# Minibinder mutations against a Saprospiraceae CBS domain-containing protein

The target was a CBS domain-containing protein from a Saprospiraceae bacterium.

Target sequence (possibly a single domain of the protein): MNIILDRPIKSIMTENLMTVGKDIIMTEVAAIFNDYNFHHIPVLDEDNRPLGMISKSDFHQLQHHFTHLELPDANEQNQKFFGSLLASEIMVDDLVCLTVDDSISDAVDIFLKNKIHSILICKDDECVGIVTPYDIIKSLVEPALMSKQ

Starting minibinder sequence: MRRLEDLNLSYFRSIRRVIRRKMLYWRRRYERSEDDEEREEAKEMYELFRLKFRSFTEVIREAAQ

Folding the sequences together gives this model.
């Protein structure tokens, strides 16, 4: 029986999610990344089922290439272009999911075997959380365990 | 040219595919439009997506070297 790794993933998952629907536009996604410090935005359907995810890293690379600093009228063209792309078109749809009752060990195994940065957590097919390697690391230093040493 | 480290090529290729689909959509709108104002809008959008498609193609090509 593994000590910490046997705990359910819901005990460490991030429940404060910023999510978007499939039909919001790229400019709204940009505003979320600019106004908040989220690294991942799940894209959900009307029943809160996961369709895809937008990572801040991928989005930043995409946004950088759209903003063409060399063109005099690039700002107006980019605004028109950004307004023409939907979250469902800029998301990655190759998702990895676990359930709230899966173990931290299950998440660790996935992270060690795959080059992914986050796992969506579902309950009854609805997205209820996200787990990152940071969440696992953070769980090792619970406030009770981090009392003055 | 500066090297771009850690560019997500598979992601950029997927986005370029979306751009191409939209470029072709607006070309069809231009070819089928009977209204001058609608045709001019379609032409503008076609040229916009055509420019972005070229930009992505060049970035992908350079990063894949």
């Amino acid at each position: 029986m593994n000590i910490i790794l046997d705990r359910p993933i819901k005990s460490i998952m991030t429940e404060n999610l910023m999510t978007v629907g499939k039909d919001i536009i790229m400019t709204e996604v940009a505003a979320i990344f600019n106004d908040y410090n989220f690294h991942h935005i799940p894209v959900l359907d009307e029943d809160n089922r996961p369709l895809g995810m937008i990572s801040k890293s991928d989005f930043h690379q995409l946004q950088h290439h759209f903003t063409h600093l060399e063109l005099p009228d690039a700002n107006e063209q980019n605004q028109k272009f950004f307004g023409s792309l939907l979250a469902s078109e800029i998301m990655v749809d190759d998702l990895v999911c676990l359930t709230v009752d899966d173990s931290i060990s299950d998440a660790v195994d996935i992270f060690l075997k795959n080059k992914i940065h986050s796992i969506l957590i579902c309950k009854d097919d609805e997205c209820v959380g996200i787990v990152t390697p940071y969440d696992i690391i953070k769980s090792l230093v619970e406030p009770a365990l981090m009392s003055k040493q | 040219m500066r090297r771009l480290e850690d560019l997500n090529l598979s992601y950029f290729r997927s986005i370029r595919r979306v751009i191409r689909r939209k470029m072709l959509y607006w070309r069809r709108r231009y070819e089928r439009s009977e209204d001058d104002e609608e045709r001019e809008e379609a032409k503008e959008m076609y040229e916009l997506f055509r420019l972005k498609f070229r930009s992505f193609t060049e970035v992908i090509r350079e990063a894949a070297q």

All structures and outcomes described here were predicted by computation, and none came from a measurement.

1. Y11K, in helix 1 of the starting binder, made the modelled interaction much weaker. Y11 had rested against target D58, L62, I90 and V92 while hydrogen bonding to the I90 backbone. Lysine kept a hydrogen bond to that backbone but none of the packing, and binder N8 lost its hydrogen bond to target D58. A donor on a flexible chain was apparently a poor substitute for one on a broad aromatic ring. The starting design remained the current lead.

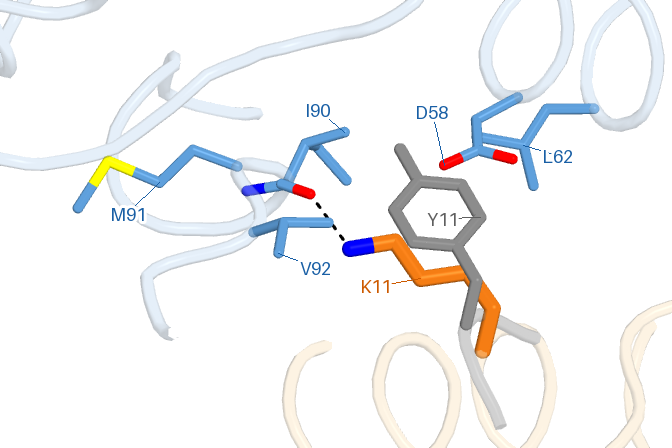
Y11K is shown with the old side chain in gray, the new one in orange, and target D58, L62, I90, M91 and V92 in blue. In every panel, a dashed line is a polar contact in that particular model; some don't hold up in repeat predictions, and the text doesn't count them.

2. I19Y, further along helix 1, was predicted to be very damaging. Isoleucine had contacted target F81, and tyrosine reached both F81 and F66. Elsewhere, however, binder N8 lost its hydrogen bonds to target D58 and Q61, and binder F12 came away from target H65. The larger side chain may have gained its local contact by displacing the rest of the helix. The mutation was dropped.

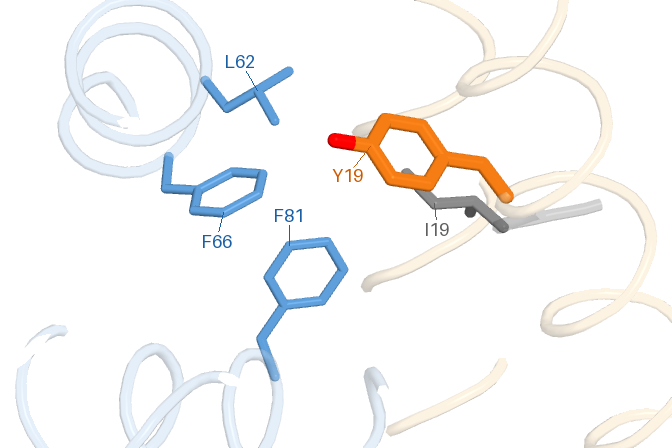
I19Y is shown with target L62, F66 and F81.

3. With I19W, the modelled interface deteriorated sharply. Tryptophan lay against target F66, L85 and I90 but gave up the isoleucine's contact with F81. Binder K22 separated from target L85, and binder K52 lost its hydrogen bond to target N78 while picking up L69. Together with step 2, this suggested that the hydrophobic patch suited a compact aliphatic side chain and could not take a large ring without disturbing its neighbours. The current lead kept I19.

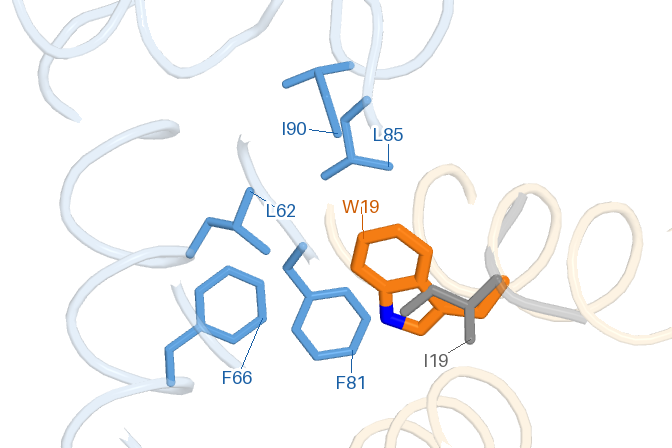
I19W is shown among target L62, F66, F81, L85 and I90.

4. F56W, in binder helix 2, was predicted to be tolerated, leaving the design about level with the current lead. Tryptophan preserved the phenylalanine's contacts with target L62 and F66 and added H65. Meanwhile, the hydrogen bonds from binder D6 to target Q61, and from binder N8 to target D58 and Q61, disappeared. There seemed to be room for a bigger ring here, though the gain and losses may have cancelled out. F56 was retained.

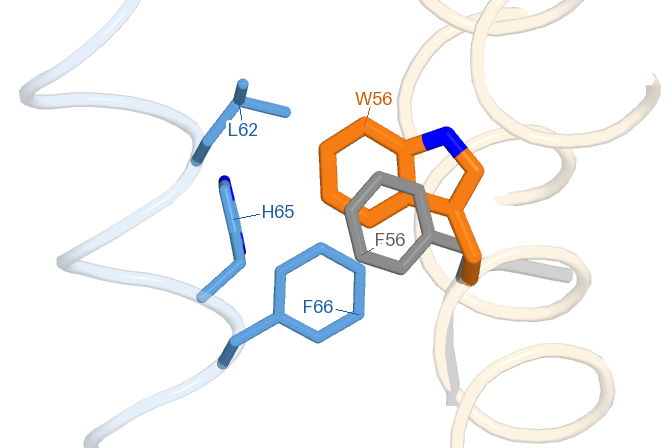
F56W is shown beside target L62, H65 and F66.

5. The helix 2 mutation M45E was predicted to be very harmful. Methionine had made no consistent contact with the target, and glutamate only grazed target Q77. The neighbouring binder residue E44 lost its salt bridge to target K80. An extra negative charge may have disturbed that pairing, or methionine may have supported the binder's own fold, but the contacts alone did not explain so large an effect. The mutation was discarded.

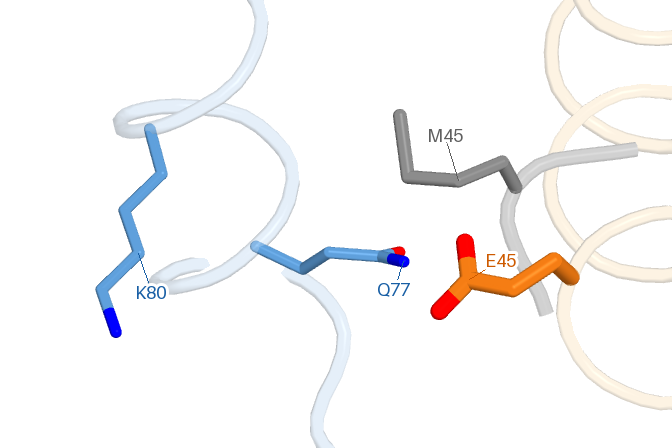
M45E is shown with target Q77 and K80.

6. L4D and L7E were made together near the start of helix 1, and the modelled interface improved. Binder L4 had had no stable partner and L7 had only brushed target Q61, whereas both acidic replacements lay just within reach of target K115. Binder R3 formed a salt bridge with target D58, and binder I15 gained contact with target F66, although binder D6 and N8 lost their hydrogen bonds to the target. Acidic groups plausibly suited the surroundings of a lysine better than leucines did, but neither mutation could be credited separately. This double mutant became the current lead.

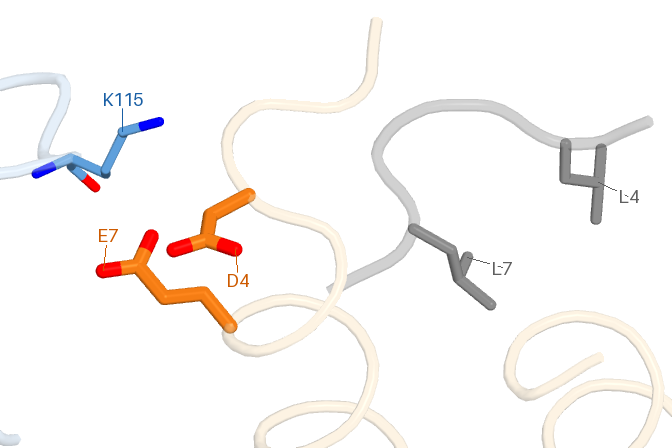
L4D and L7E are shown with target K115, the old binder being superimposed on the new pose.

7. Pairing Y11F in helix 1 with L51F in helix 2 left the modelled interaction far weaker than that of the new lead. F11 still met target D58 and L62, but lost V92 and the hydrogen bond to the I90 backbone. Binder position 51 exchanged glancing contacts with target H68, L71 and Q77 for packing against L69. The salt bridge from binder R3 to target D58 also went, as did the contacts of binder I15 and I19 with target F66. This step alone could not divide the cost between the mutations, and neither was kept.

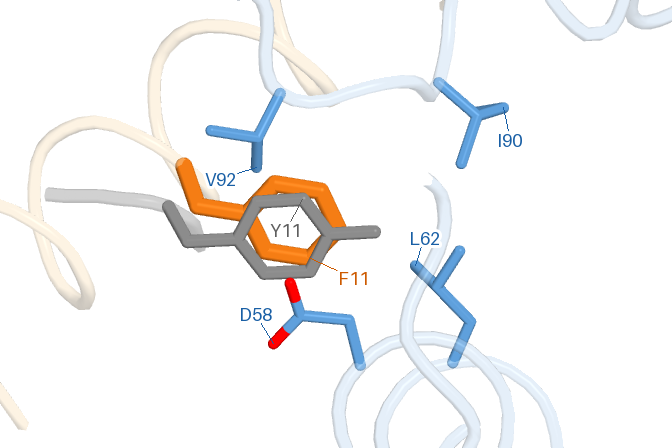
Y11F, made alongside L51F, is shown with target D58, L62, I90 and V92.

8. M1H combined with Y11F was predicted to be damaging. Position 1, in the loop at the binder's N-terminus, had no lasting contact with the target as either residue. F11 sat against target D58 and I90, without the tyrosine's hydrogen bond or its contacts with L62 and V92. Binder R3 traded its salt bridge to target D58 for contact with K115, and binder I15 left target F66. The contacts pointed to position 11 as the likelier cause, and the current lead stayed unchanged.

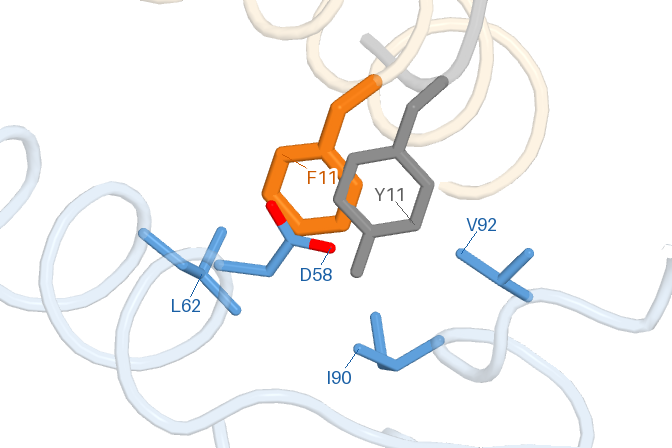
Y11F, made alongside M1H, is shown with target D58, L62, I90 and V92.

9. Y11F on its own weakened the modelled interaction. The ring again touched target D58 and I90 but no longer L62 or V92, and without a hydroxyl it could not hydrogen bond to the I90 backbone. Removing that one group was therefore enough to set the design back, probably because it both bonded to the target and held the ring in position. Since lysine had kept the bond and still fared badly in step 1, the site appeared to need the ring and the donor together. Y11 stayed.

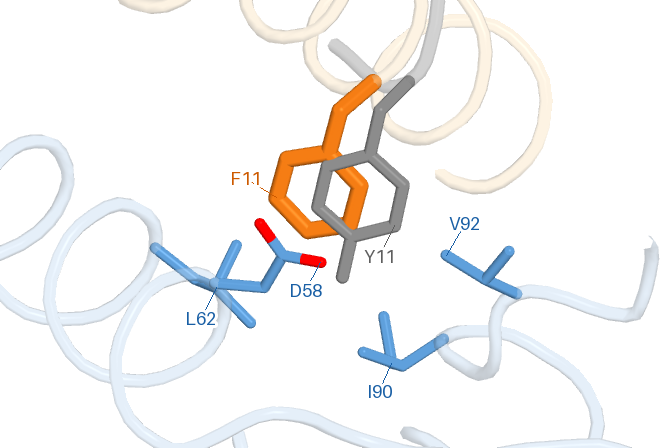
The single mutation Y11F is shown with target D58, L62, I90 and V92.

10. E7Q, in helix 1, was predicted to be harmless but brought no gain. Glutamine gave up the glutamate's marginal contact with target K115, and binder R3 lost its salt bridge to target D58. This suggested that neither the negative charge at binder position 7 nor that salt bridge was essential to the improvement in step 6. The current lead kept E7.

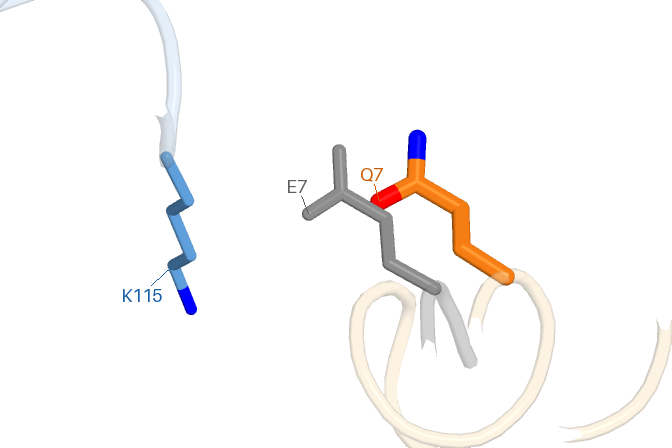
E7Q is shown with target K115.

11. After K52M in helix 2, the modelled interaction was about as strong as before. Lysine had hydrogen bonded to the backbone of target F66 and lain along F66, H68 and F81. Methionine lost the bond but nestled among target H65, F66, L69 and F81. Binder L48 gained target F66, while binder Y11 lost target L62 and binder I15 lost both L62 and F66. New nonpolar contact around helix 2 may have offset these losses. The mutation was not carried forward.

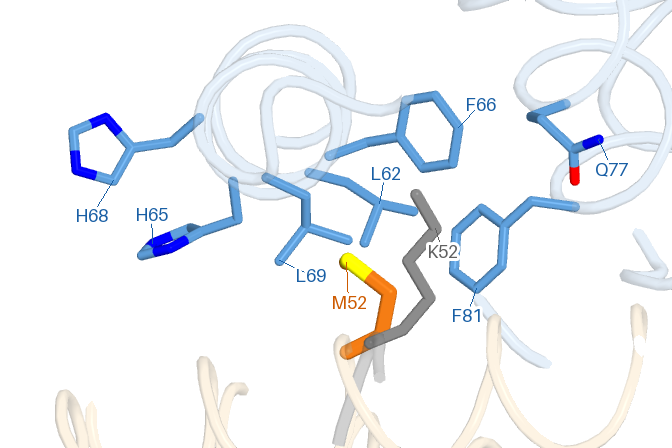
K52M is shown with target L62, H65, F66, H68, L69, Q77 and F81.

12. W26F, late in helix 1, was predicted to be advantageous. Tryptophan had made no persistent contact with the target, and phenylalanine only skimmed target S84, with no contact changes elsewhere. So small a difference did not explain the result. One possibility was that the smaller ring fitted more easily at the rim of the interface or within the binder itself. W26F joined L4D and L7E in the current lead.

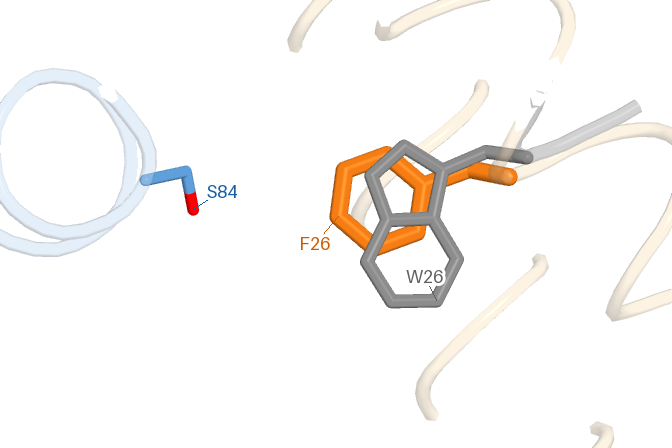
W26F is shown with target S84.

13. When Y11F was made in the lead carrying W26F, the modelled interface deteriorated greatly. F11 contacted target D58 and I90, losing L62, V92 and the backbone hydrogen bond. Target F66 also lost its contacts with binder I15 and I19 and its hydrogen bond from binder K52. A new hydrogen bond from binder E7 to target H117 and a contact between binder F56 and target L62 did not compensate. The tyrosine thus seemed to influence how both helices sat on the target, and it was retained.

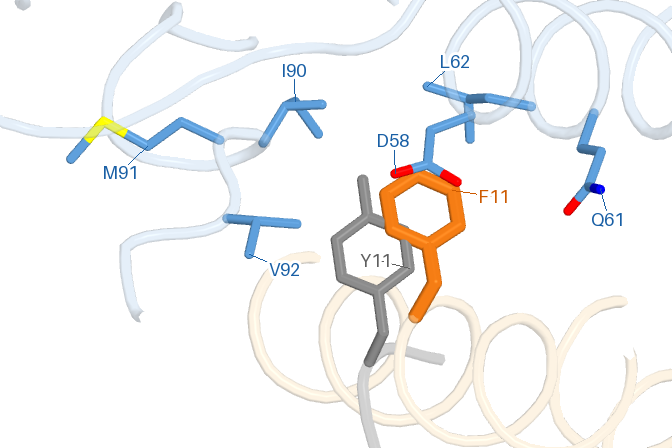
Y11F is shown with target D58, Q61, L62, I90, M91 and V92.

14. I15V, in the middle of helix 1, was predicted to be tolerated, with no clear change either way. Valine reached target L62, F66 and I90 just as isoleucine had. A branched hydrophobic side chain shorter by one carbon was apparently enough to cover this patch. The current lead continued with I15.

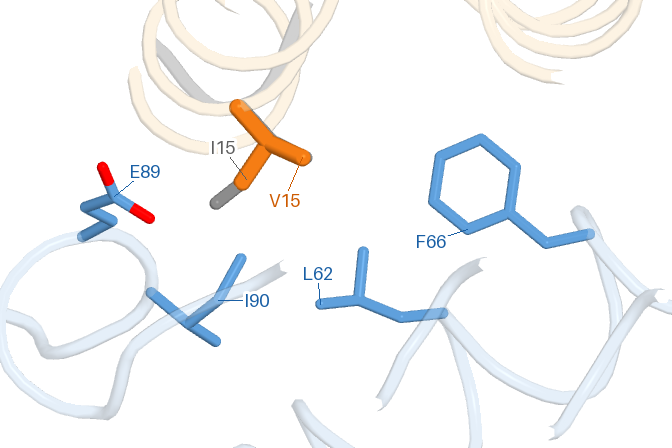
I15V is shown among target L62, F66, E89 and I90.

15. R2L together with Y11F, both in helix 1, was predicted to be highly damaging. Binder R2 had had no regular partner on the target, and L2 made a backbone hydrogen bond to target H117. F11, however, kept only target D58, losing L62, V92 and the hydrogen bond to I90. The effect of R2L was not isolated, but it did not rescue a design lacking the tyrosine. Both mutations were dropped.

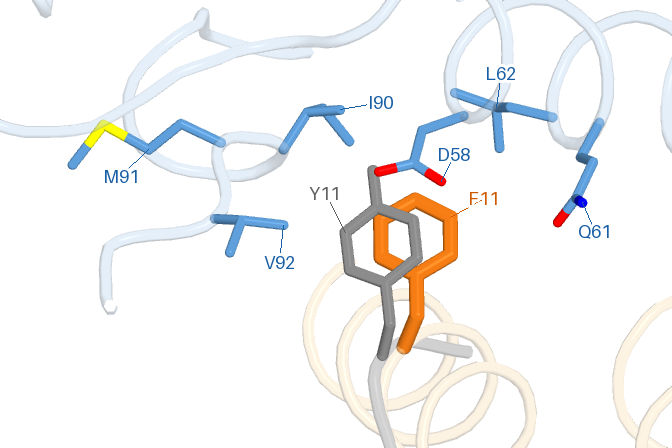
Y11F, made alongside R2L, is shown with target D58, Q61, L62, I90, M91 and V92.

16. K52M, this time in the lead carrying W26F, left the modelled interaction essentially unchanged. Methionine again gave up target H68 and the hydrogen bond to the F66 backbone, kept its packing with F66 and F81, and added H65 and L69. Binder F56 gained target L62, whereas binder F12 lost target H65 and binder I15 lost target L62 and F66. As in step 11, closer contact by helix 2 seemed to come at the expense of helix 1. K52 was retained.

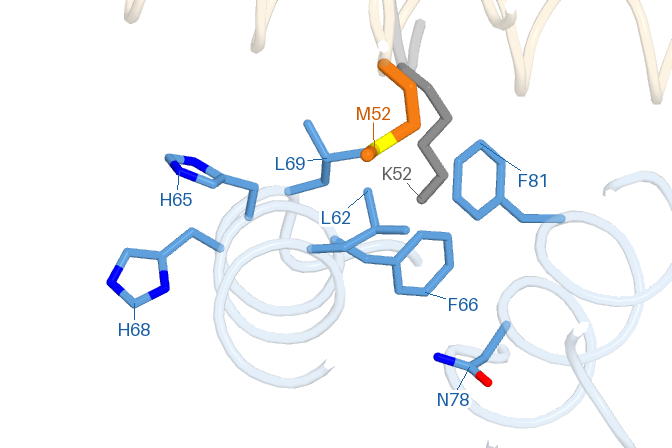
K52M is shown with target L62, H65, F66, H68, L69, N78 and F81.

The best design overall carried L4D, L7E and W26F. Its modelled interface was better than that of the starting design and was predicted with confidence.

Final sequence: MRRDEDENLSYFRSIRRVIRRKMLYFRRRYERSEDDEEREEAKEMYELFRLKFRSFTEVIREAAQ

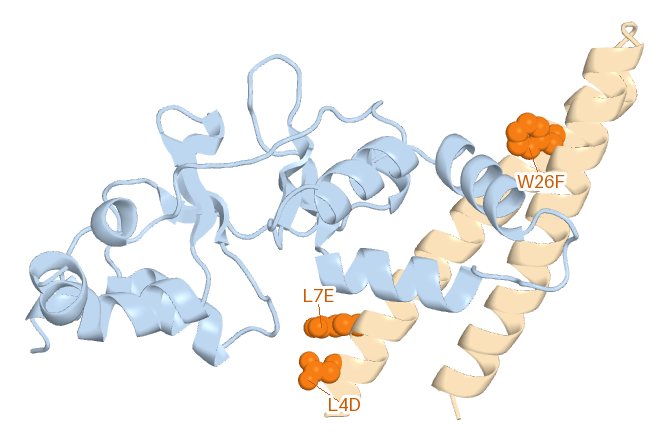
The whole final complex is shown with the target in pale blue, the binder in pale orange, and the side chains that differ from the start as orange spheres.

The predictions favored a binder whose two helices covered the target's hydrophobic surface around L62, F66, F81 and I90. On helix 1, the clearest preference was for tyrosine at position 11, with its ring against target D58, L62 and V92 and its hydroxyl available to the I90 backbone. Binder positions 15 and 19 suited compact, branched hydrophobic side chains: isoleucine or valine at 15, and isoleucine at 19. In the final model, binder F12 also lay against target Q61 and H65, and binder R21 and K22 formed salt bridges with target E89, although these positions were never varied.

On helix 2, binder L48 and F49, also untested, covered target F81. Position 52 accepted either lysine or methionine, both long enough to lie along target F66 and F81, and position 56 accepted phenylalanine or tryptophan beside target H65 and F66. At the edges, the predictions favored aspartate at binder position 4 together with glutamate or glutamine at 7, near target K115, and phenylalanine over tryptophan at position 26. They argued against removing either the ring or the hydroxyl of binder Y11, placing a large aromatic residue at 19, or introducing glutamate at 45. Reaching more of the target with one side chain brought no predicted benefit when the rest of the interface loosened.